This site asks a binder to cover nonpolar leucine, alanine and proline side chains while also satisfying the acidic groups and backbone of the loops around them. It lies on an unannotated protein from a freshwater metagenome, and the sequence may represent just one domain.

Target: MARTFNLGKPPRRLVQLHLDGSVVSLPPHCTPVMYQDKQVGFIGSSALHHELGPIALAVIKRNIPEDALLLAGDIPAAQELKLS

Starting nanobody (VHH): DVQLVESGGGLVQAGGSLRLSCAASGFTSYGLHMYWGRQAPGKGREWVSGISVRGDETAYASSVKGRFTISRDNAKNTLYLQMNNLKPEDTALYYCVKMSFTYDYYYGTYRFFVYWGQGTQVTVSS

Backbone model:
Amino acid sequence: MARTFNLGKPPRRLVQLHLDGSVVSLPPHCTPVMYQDKQVGFIGSSALHHELGPIALAVIKRNIPEDALLLAGDIPAAQELKLS
Amino acid sequence: DVQLVESGGGLVQAGGSLRLSCAASGFTSYGLHMYWGRQAPGKGREWVSGISVRGDETAYASSVKGRFTISRDNAKNTLYLQMNNLKPEDTALYYCVKMSFTYDYYYGTYRFFVYWGQGTQVTVSS
């Protein structure tokens, strides 16, 4: 087994999350990002965007699927998806 | 143009079962996932259970694990919640939610939207 296949890849990545706008408050800094009941990352910052609604920047493990069921604390969240 | 219509609520005794349905329709979207939420009288909204777009991943709030089962039928574009061993604290308005990217004809691109249904009332008597 090659000793270097995982050493050249960052273990975490920065992602933009869209949050469920039906909740009252934005997740504060360091709120856990949960996937399948395990913490996979954390919230860096969050804001109410005038067109996009509630959004956040988060750092999560690289191997989390783009369509993963994420929670920012108790708030349902979805990763930003770029479509052409 | 996503429409969500819930059904299957009603009055049931503690220990009983209900199956909720949510019929979803829309022109095109790149759905991320769907979920059930609920709102009990005098309380805030609570996430209950979610399911991935492919239906292969599910998640549950701790208060309902082992009693509730979420599923979806993508051919019918319908979301289900099987609720067993119901308790009085499960009394709430249950609503389905779809998080998706939907085509915005004005901007000529897909944009993020969250859609809610009107809900179906579940009442569990003691």

All structures and binding effects described here are computed, and none is measured. Numbering runs sequentially along each chain, without an antibody scheme. Each mutant is made from and compared with the baseline, the best design so far.

## Mutant 1

Q: What follows from alanine in place of the binder's Ser52, lysine in place of Arg111 and arginine in place of Phe112?

A: The combination is computed to be unfavorable. In the baseline's CDR3, Arg111 forms a salt bridge with target Glu51 and Phe112 rests against target His18 and Ala78, while Ser52 in CDR2 only grazes target Leu69. A charge may suit the phenylalanine's site poorly, but the mutant has no reliable pose to show this.

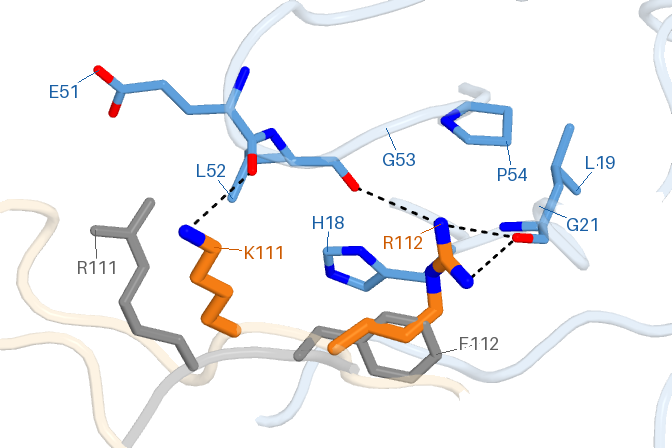
Arginine in place of Phe112 and lysine in place of Arg111 near target His18 and Glu51, with old side chains gray, new ones orange and target residues blue. The close-ups each come from a single predicted structure, whose polar contacts are dashed; the description keeps to bonds found in a majority of the models.

## Mutant 2

Q: How does the binder fare with tyrosine in place of both His33 and Ser52, and glutamine in place of Thr109?

A: This set is computed to be strongly unfavorable. His33 in CDR1 ordinarily lies against target Leu69 and Ala78, with Ser52 nearby. Two tyrosines might crowd that patch, although the mutant's placement is uncertain.

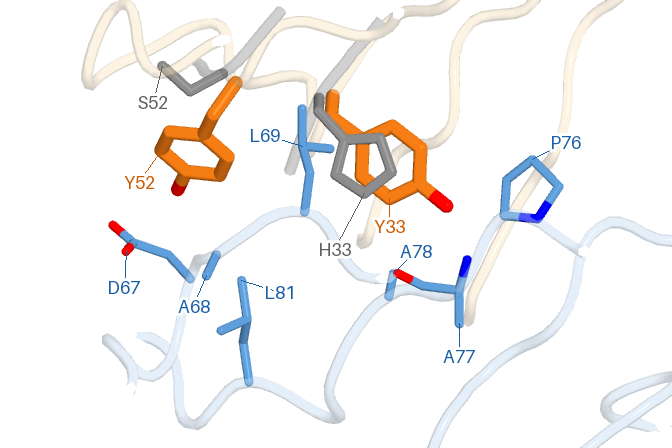
Tyrosine in place of His33 and Ser52, near target Leu69 and Ala78.

## Mutant 3

Q: What about asparagine in place of the binder's His33, alone?

A: It is computed to be unfavorable, and no dependable pose emerges. Asparagine stays polar but lacks a ring, suggesting that histidine's shape matters against target Leu69 and Ala78.

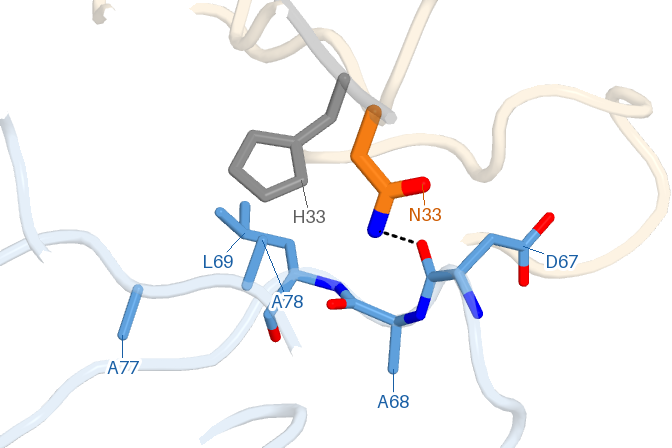
Asparagine in place of His33, near target Leu69 and Ala78.

## Mutant 4

Q: What happens with phenylalanine in place of the binder's Leu32, tyrosine in place of Phe101 and isoleucine in place of Arg111?

A: Together they are computed to be unfavorable. They enlarge a marginal CDR1 contact, add a hydroxyl to the CDR3 ring that meets target Glu80 and Leu81, and remove the charge paired with target Glu51. The new geometry is unresolved, and no single replacement can be blamed.

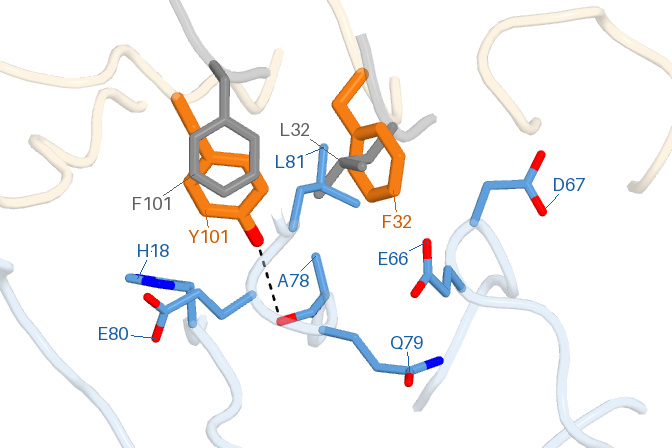
Tyrosine in place of Phe101 and phenylalanine in place of Leu32, near target Ala78, Glu80 and Leu81.

## Mutant 5

Q: How does the binder respond to leucine in place of Tyr30, asparagine in place of Thr58 and alanine in place of Val114?

A: The result is computed to be unfavorable. Tyr30 in CDR1 leans on target Leu83 in the baseline, whereas Thr58 and Val114 only skim the target. Smaller side chains at 30 and 114 may cover less surface, but the mutant cannot be placed with confidence.

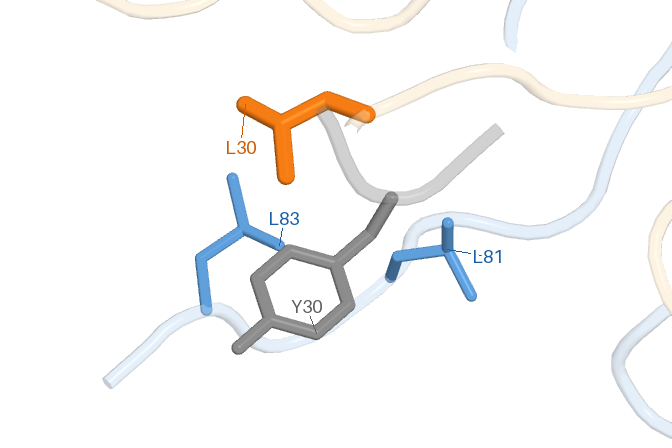
Leucine in place of Tyr30, near target Leu81 and Leu83.

## Mutant 6

Q: What does tryptophan in place of the binder's Phe101 do?

A: It is computed to be neutral and is not kept. The larger ring retains target Glu80 and Leu81 and also reaches His18, but binder Tyr30 loses target Leu83. Gain and loss may cancel.

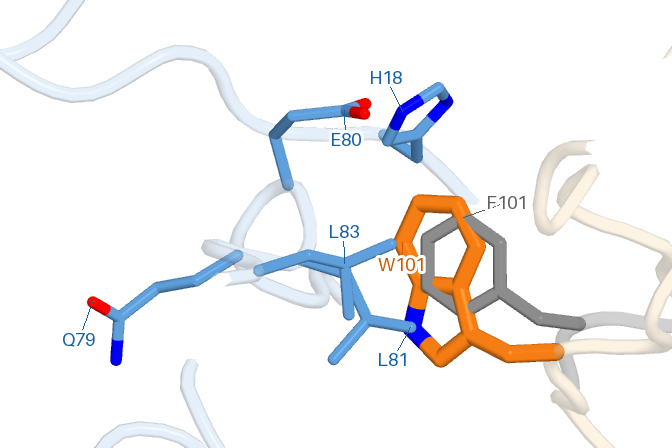
Tryptophan in place of Phe101, near target His18, Glu80 and Leu81.

## Mutant 7

Q: What comes of tyrosine in place of the binder's Leu32?

A: The computed effect is neutral, so the baseline stands. Where leucine hardly reaches the target, tyrosine hydrogen-bonds to the backbone of target Glu66 and Gln79 and lies against Asp67, Ala78 and Leu81. Binder Arg111 also engages target Glu51 more fully. The contacts do not explain why no advantage follows.

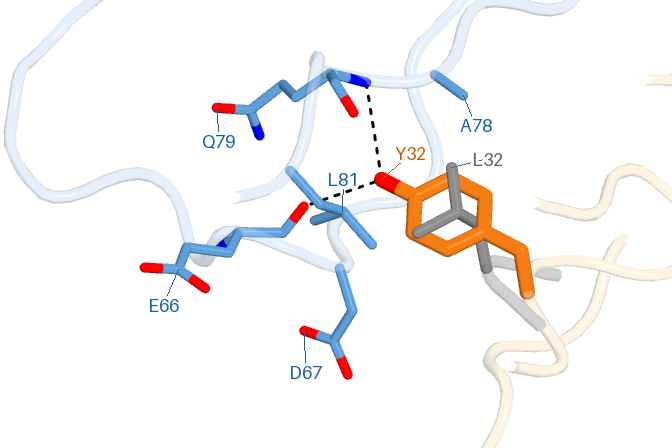
Tyrosine in place of Leu32, near target Glu66, Asp67 and Gln79.

## Mutant 8

Q: How does glutamine in place of the binder's Thr109 fare alone?

A: It is computed to be neutral and is set aside. Neither side chain makes lasting contact with the target from this CDR3 position. This points toward one or both tyrosines as the trouble in mutant 2.

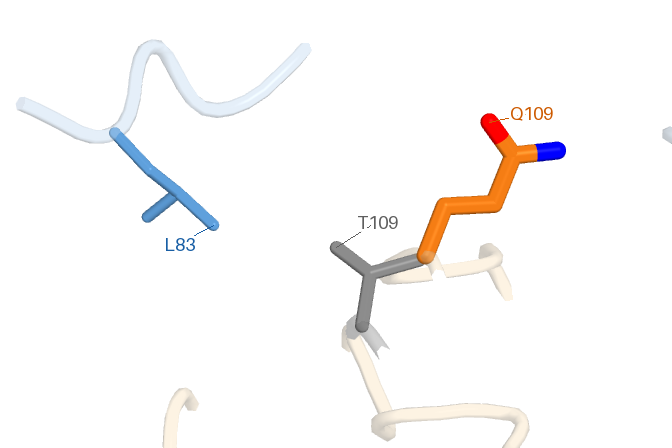
Glutamine in place of Thr109, shown with target Leu83.

## Mutant 9

Q: What follows from valine in place of the binder's Ile51, serine in place of Arg54 and tryptophan in place of Phe101?

A: The trio is computed to be neutral, leaving the baseline unchanged. In CDR2, position 51 still just brushes target Leu69, and serine gives up the salt bridge to target Asp67. Tryptophan again reaches target His18, while binder His33 loses target Ala78. The salt bridge appears dispensable, at least in this combination.

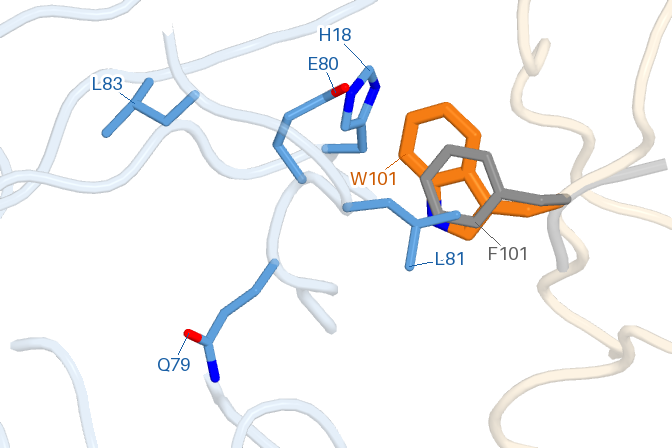
Tryptophan in place of Phe101, near target His18, Glu80 and Leu81.

## Mutant 10

Q: What about threonine in place of the binder's Tyr35?

A: This replacement is computed to be unfavorable. The CDR1 tyrosine hydrogen-bonds to target Asp20 and sits against both Asp20 and Pro76. Threonine keeps a hydroxyl but is probably too short to do the same, though no trustworthy pose confirms it.

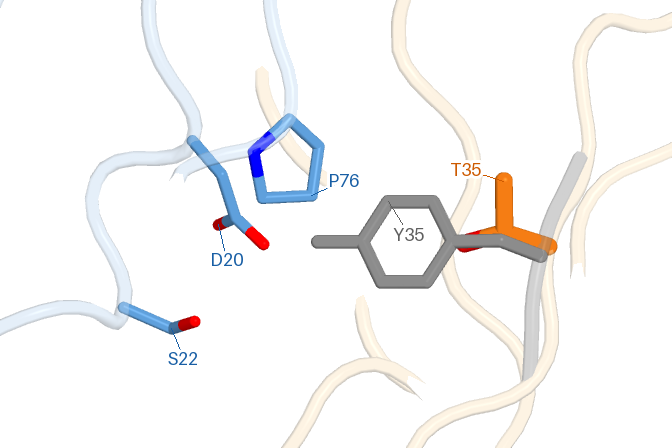
Threonine in place of Tyr35, overlaid on the baseline pose near target Asp20 and Pro76.

## Mutant 11

Q: What happens with asparagine in place of the binder's Ser52, tryptophan in place of Phe101 and phenylalanine in place of Arg111?

A: The combination is computed to be favorable, and all three replacements enter the baseline. Asn52 settles against target Leu69, which serine only grazed, and Trp101 adds target His18. Phe111 forfeits the salt bridge to target Glu51 and finds no steady partner. Elsewhere, binder Met99 gains target Asp20 and binder His33 loses target Ala78.

Since tryptophan alone is neutral, the benefit probably involves one or both of the other replacements, perhaps acting together with it.

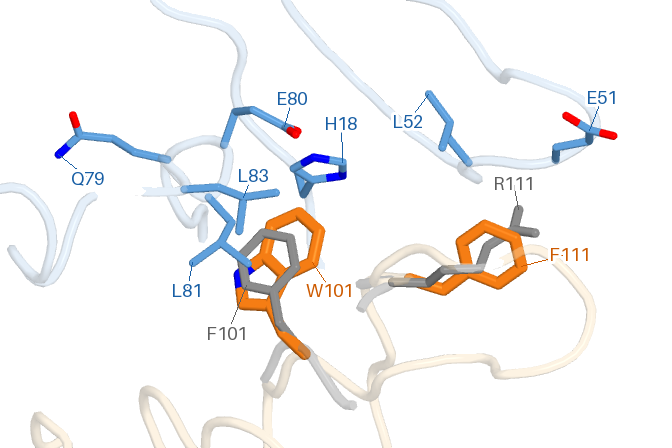
Tryptophan in place of Phe101 and phenylalanine in place of Arg111, shown with target His18, Glu51 and Leu81.

## Mutant 12

Q: How does the binder fare with lysine in place of Thr58, methionine in place of Tyr110 and leucine in place of Phe112?

A: This set is computed to be strongly unfavorable. It removes two CDR3 rings, Tyr110 from target Leu81 and Leu83 and Phe112 from target His18 and Ala78. Losing their flat surfaces is a plausible cause, but the new arrangement is uncertain.

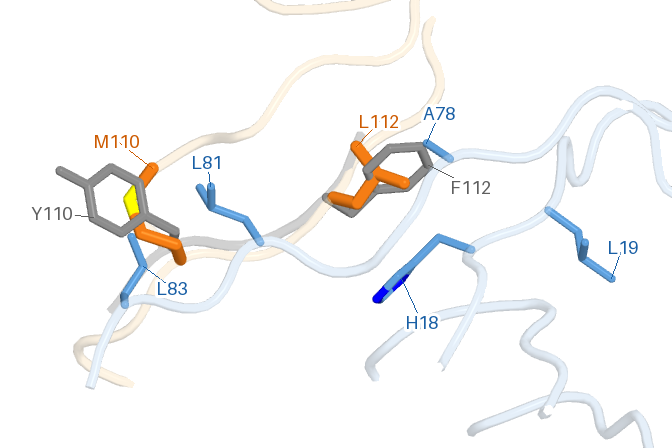
Leucine in place of Phe112 and methionine in place of Tyr110, near target His18, Leu81 and Leu83.

## Mutant 13

Q: What comes of methionine in place of the binder's Tyr35, asparagine in place of Arg54 and arginine in place of Phe112?

A: They are computed to be highly unfavorable, with no convincing pose. The original residues meet target Pro76, Asp67 and the His18 and Ala78 patch, respectively. Several parts of the interface change at once, so their shares cannot be separated.

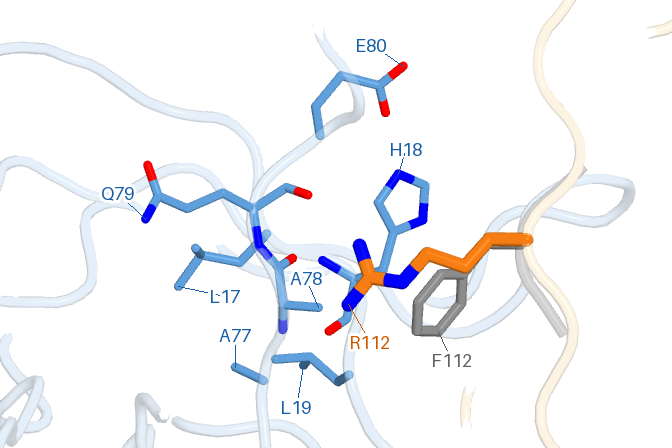
Arginine in place of Phe112, overlaid on the baseline pose near target His18 and Ala78.

## Mutant 14

Q: What does leucine in place of the binder's Phe112 do alone?

A: It is computed to be strongly unfavorable, so it could account for mutant 12 by itself. Leucine still touches target His18 and Ala78. Binder Tyr107 and Phe111 gain target Glu51 and Leu52, respectively, while binder Trp116 loses target Ser22. These shifts do not explain so large a penalty. One inference is that a flat aromatic ring fits beside the histidine better than either branched leucine or charged arginine.

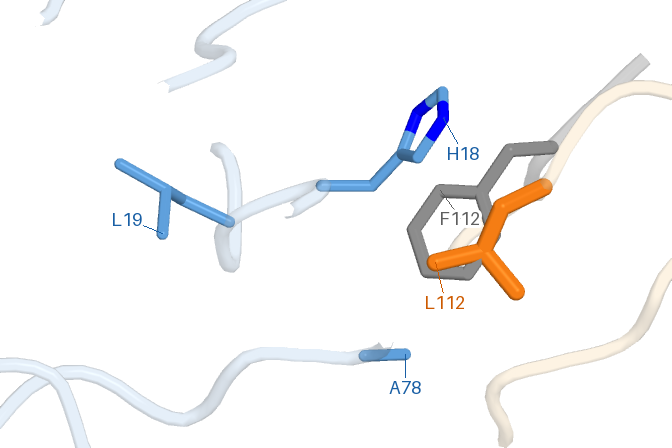
Leucine in place of Phe112, near target His18 and Ala78.

## Mutant 15

Q: How does the binder respond to methionine in place of Leu32, valine in place of Asn52 and leucine in place of Met99?

A: The result is computed to be very unfavorable. In the baseline, Leu32 skims target Ala78, Asn52 meets target Leu69, and Met99 in CDR3 lies across target Asp20 and Pro76. Valine and leucine may be the wrong shapes for the latter two positions, though without a reliable pose this is conjecture.

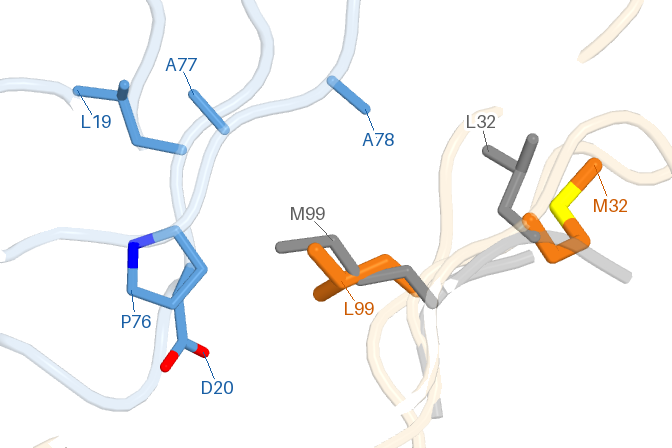
Leucine in place of Met99 and methionine in place of Leu32, near target Asp20, Pro76 and Ala78.

## Mutant 16

Q: What about glutamine in place of the binder's Val114?

A: It is computed to be strongly favorable and joins the baseline. Valine in CDR3 simply rests against target Asp20. Glutamine keeps that contact and hydrogen-bonds to the backbone of target Leu19 and Gly21. Its longer reach and terminal amide probably satisfy backbone groups that valine cannot.

The wider interface adjusts too. Binder His33 regains target Ala78, binder Glu57 meets target Leu69, and framework Tyr95 hydrogen-bonds to target Ser22. Binder Met99 and Phe112 let go of target Pro76 and Ala78, respectively.

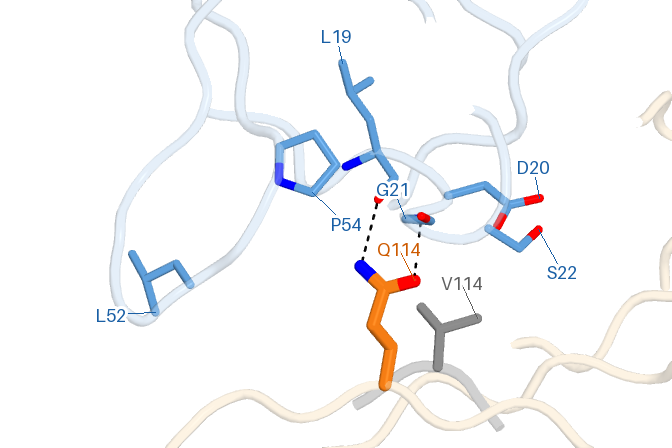
Glutamine in place of Val114, near target Leu19, Asp20 and Gly21.

## Mutant 17

Q: What follows from asparagine in place of the binder's His33, serine in place of Asn52 and aspartate in place of Glu57?

A: The trio is computed to be strongly unfavorable, and the pose moves. Asn33 keeps target Leu69 and a hydrogen bond to the Asp67 backbone, but loses the bond to Ala68 and the packing against Asp67 and Ala78. Asp57 in CDR2 lacks glutamate's hydrogen bonds to target Tyr35 and Gln36. Position 52 makes only glancing contact either way.

Some packing appears elsewhere, but binder Arg54, Met99 and Trp101 lose target Asp67, Asp20 and Glu80, respectively. Similar polarity apparently cannot make up for shorter reach.

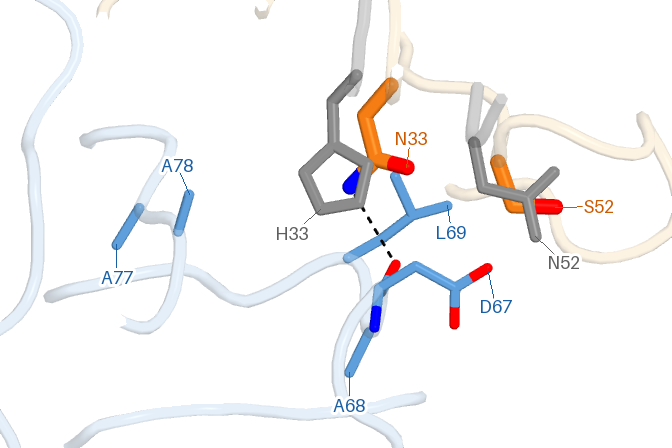
Asparagine in place of His33 and serine in place of Asn52, near target Asp67, Ala68 and Leu69.

## Mutant 18

Q: What happens with asparagine in place of the binder's Tyr30, isoleucine in place of Thr58 and arginine in place of Tyr110?

A: Together they are computed to be highly unfavorable. Asn30 loses tyrosine's contact with target Leu81, and Ile58 has no steady partner. Arg110 keeps target Leu83 and adds Leu81, while binder Tyr35 gains target Leu69. The Leu81 and Leu83 patch may prefer aromatic cover to an amide and a charge, though no replacement is isolated here.

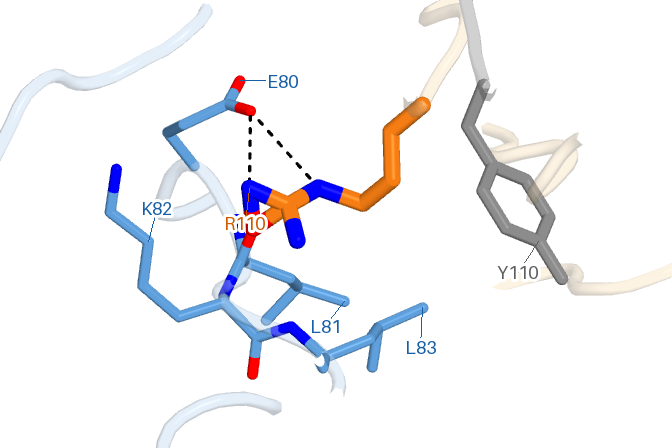
Arginine in place of Tyr110, near target Leu81 and Leu83.

## The resulting design

The best design overall is mutant 16, which carries Asn52, Trp101, Phe111 and Gln114. Relative to the start, this set is computed to be strongly favorable, with moderate confidence in the predicted interface.

Final nanobody: DVQLVESGGGLVQAGGSLRLSCAASGFTSYGLHMYWGRQAPGKGREWVSGINVRGDETAYASSVKGRFTISRDNAKNTLYLQMNNLKPEDTALYYCVKMSWTYDYYYGTYFFFQYWGQGTQVTVSS

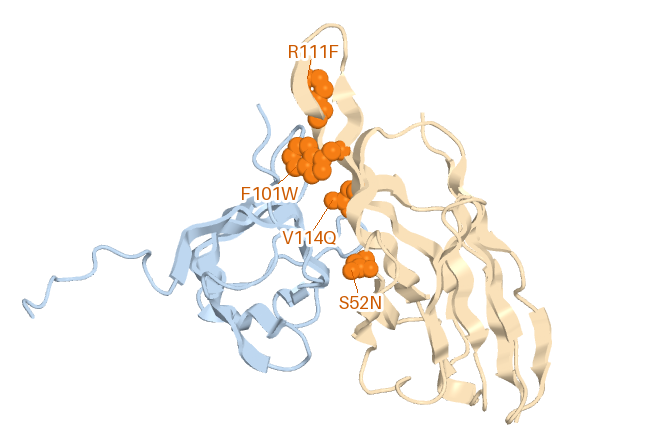
The final complex, with the target pale blue, the binder pale orange and side chains that differ from the start as orange spheres.

## What the predictions favor

The clearest predicted gain comes from glutamine at binder position 114, whose amide reaches the backbone of target Leu19 and Gly21. Single replacements also support keeping three rings in the binder: Phe112 against target His18, Tyr35 against target Pro76, and His33 beside the target loop from Asp67 to Leu69.

Evidence from combinations is weaker. It favors glutamate's reach at binder position 57, methionine at 99, tyrosines at 30 and 110 over target Leu81 and Leu83, and binder Asn52, Trp101 and Phe111 as a group. The salt bridges from binder Arg54 and Arg111 each appear expendable in some combination, and added contacts, as with tyrosine at 32, need not improve predicted binding.

The predictions argue against trading the interface rings for smaller or charged side chains, and against shortening polar residues that already reach their hydrogen-bond partners.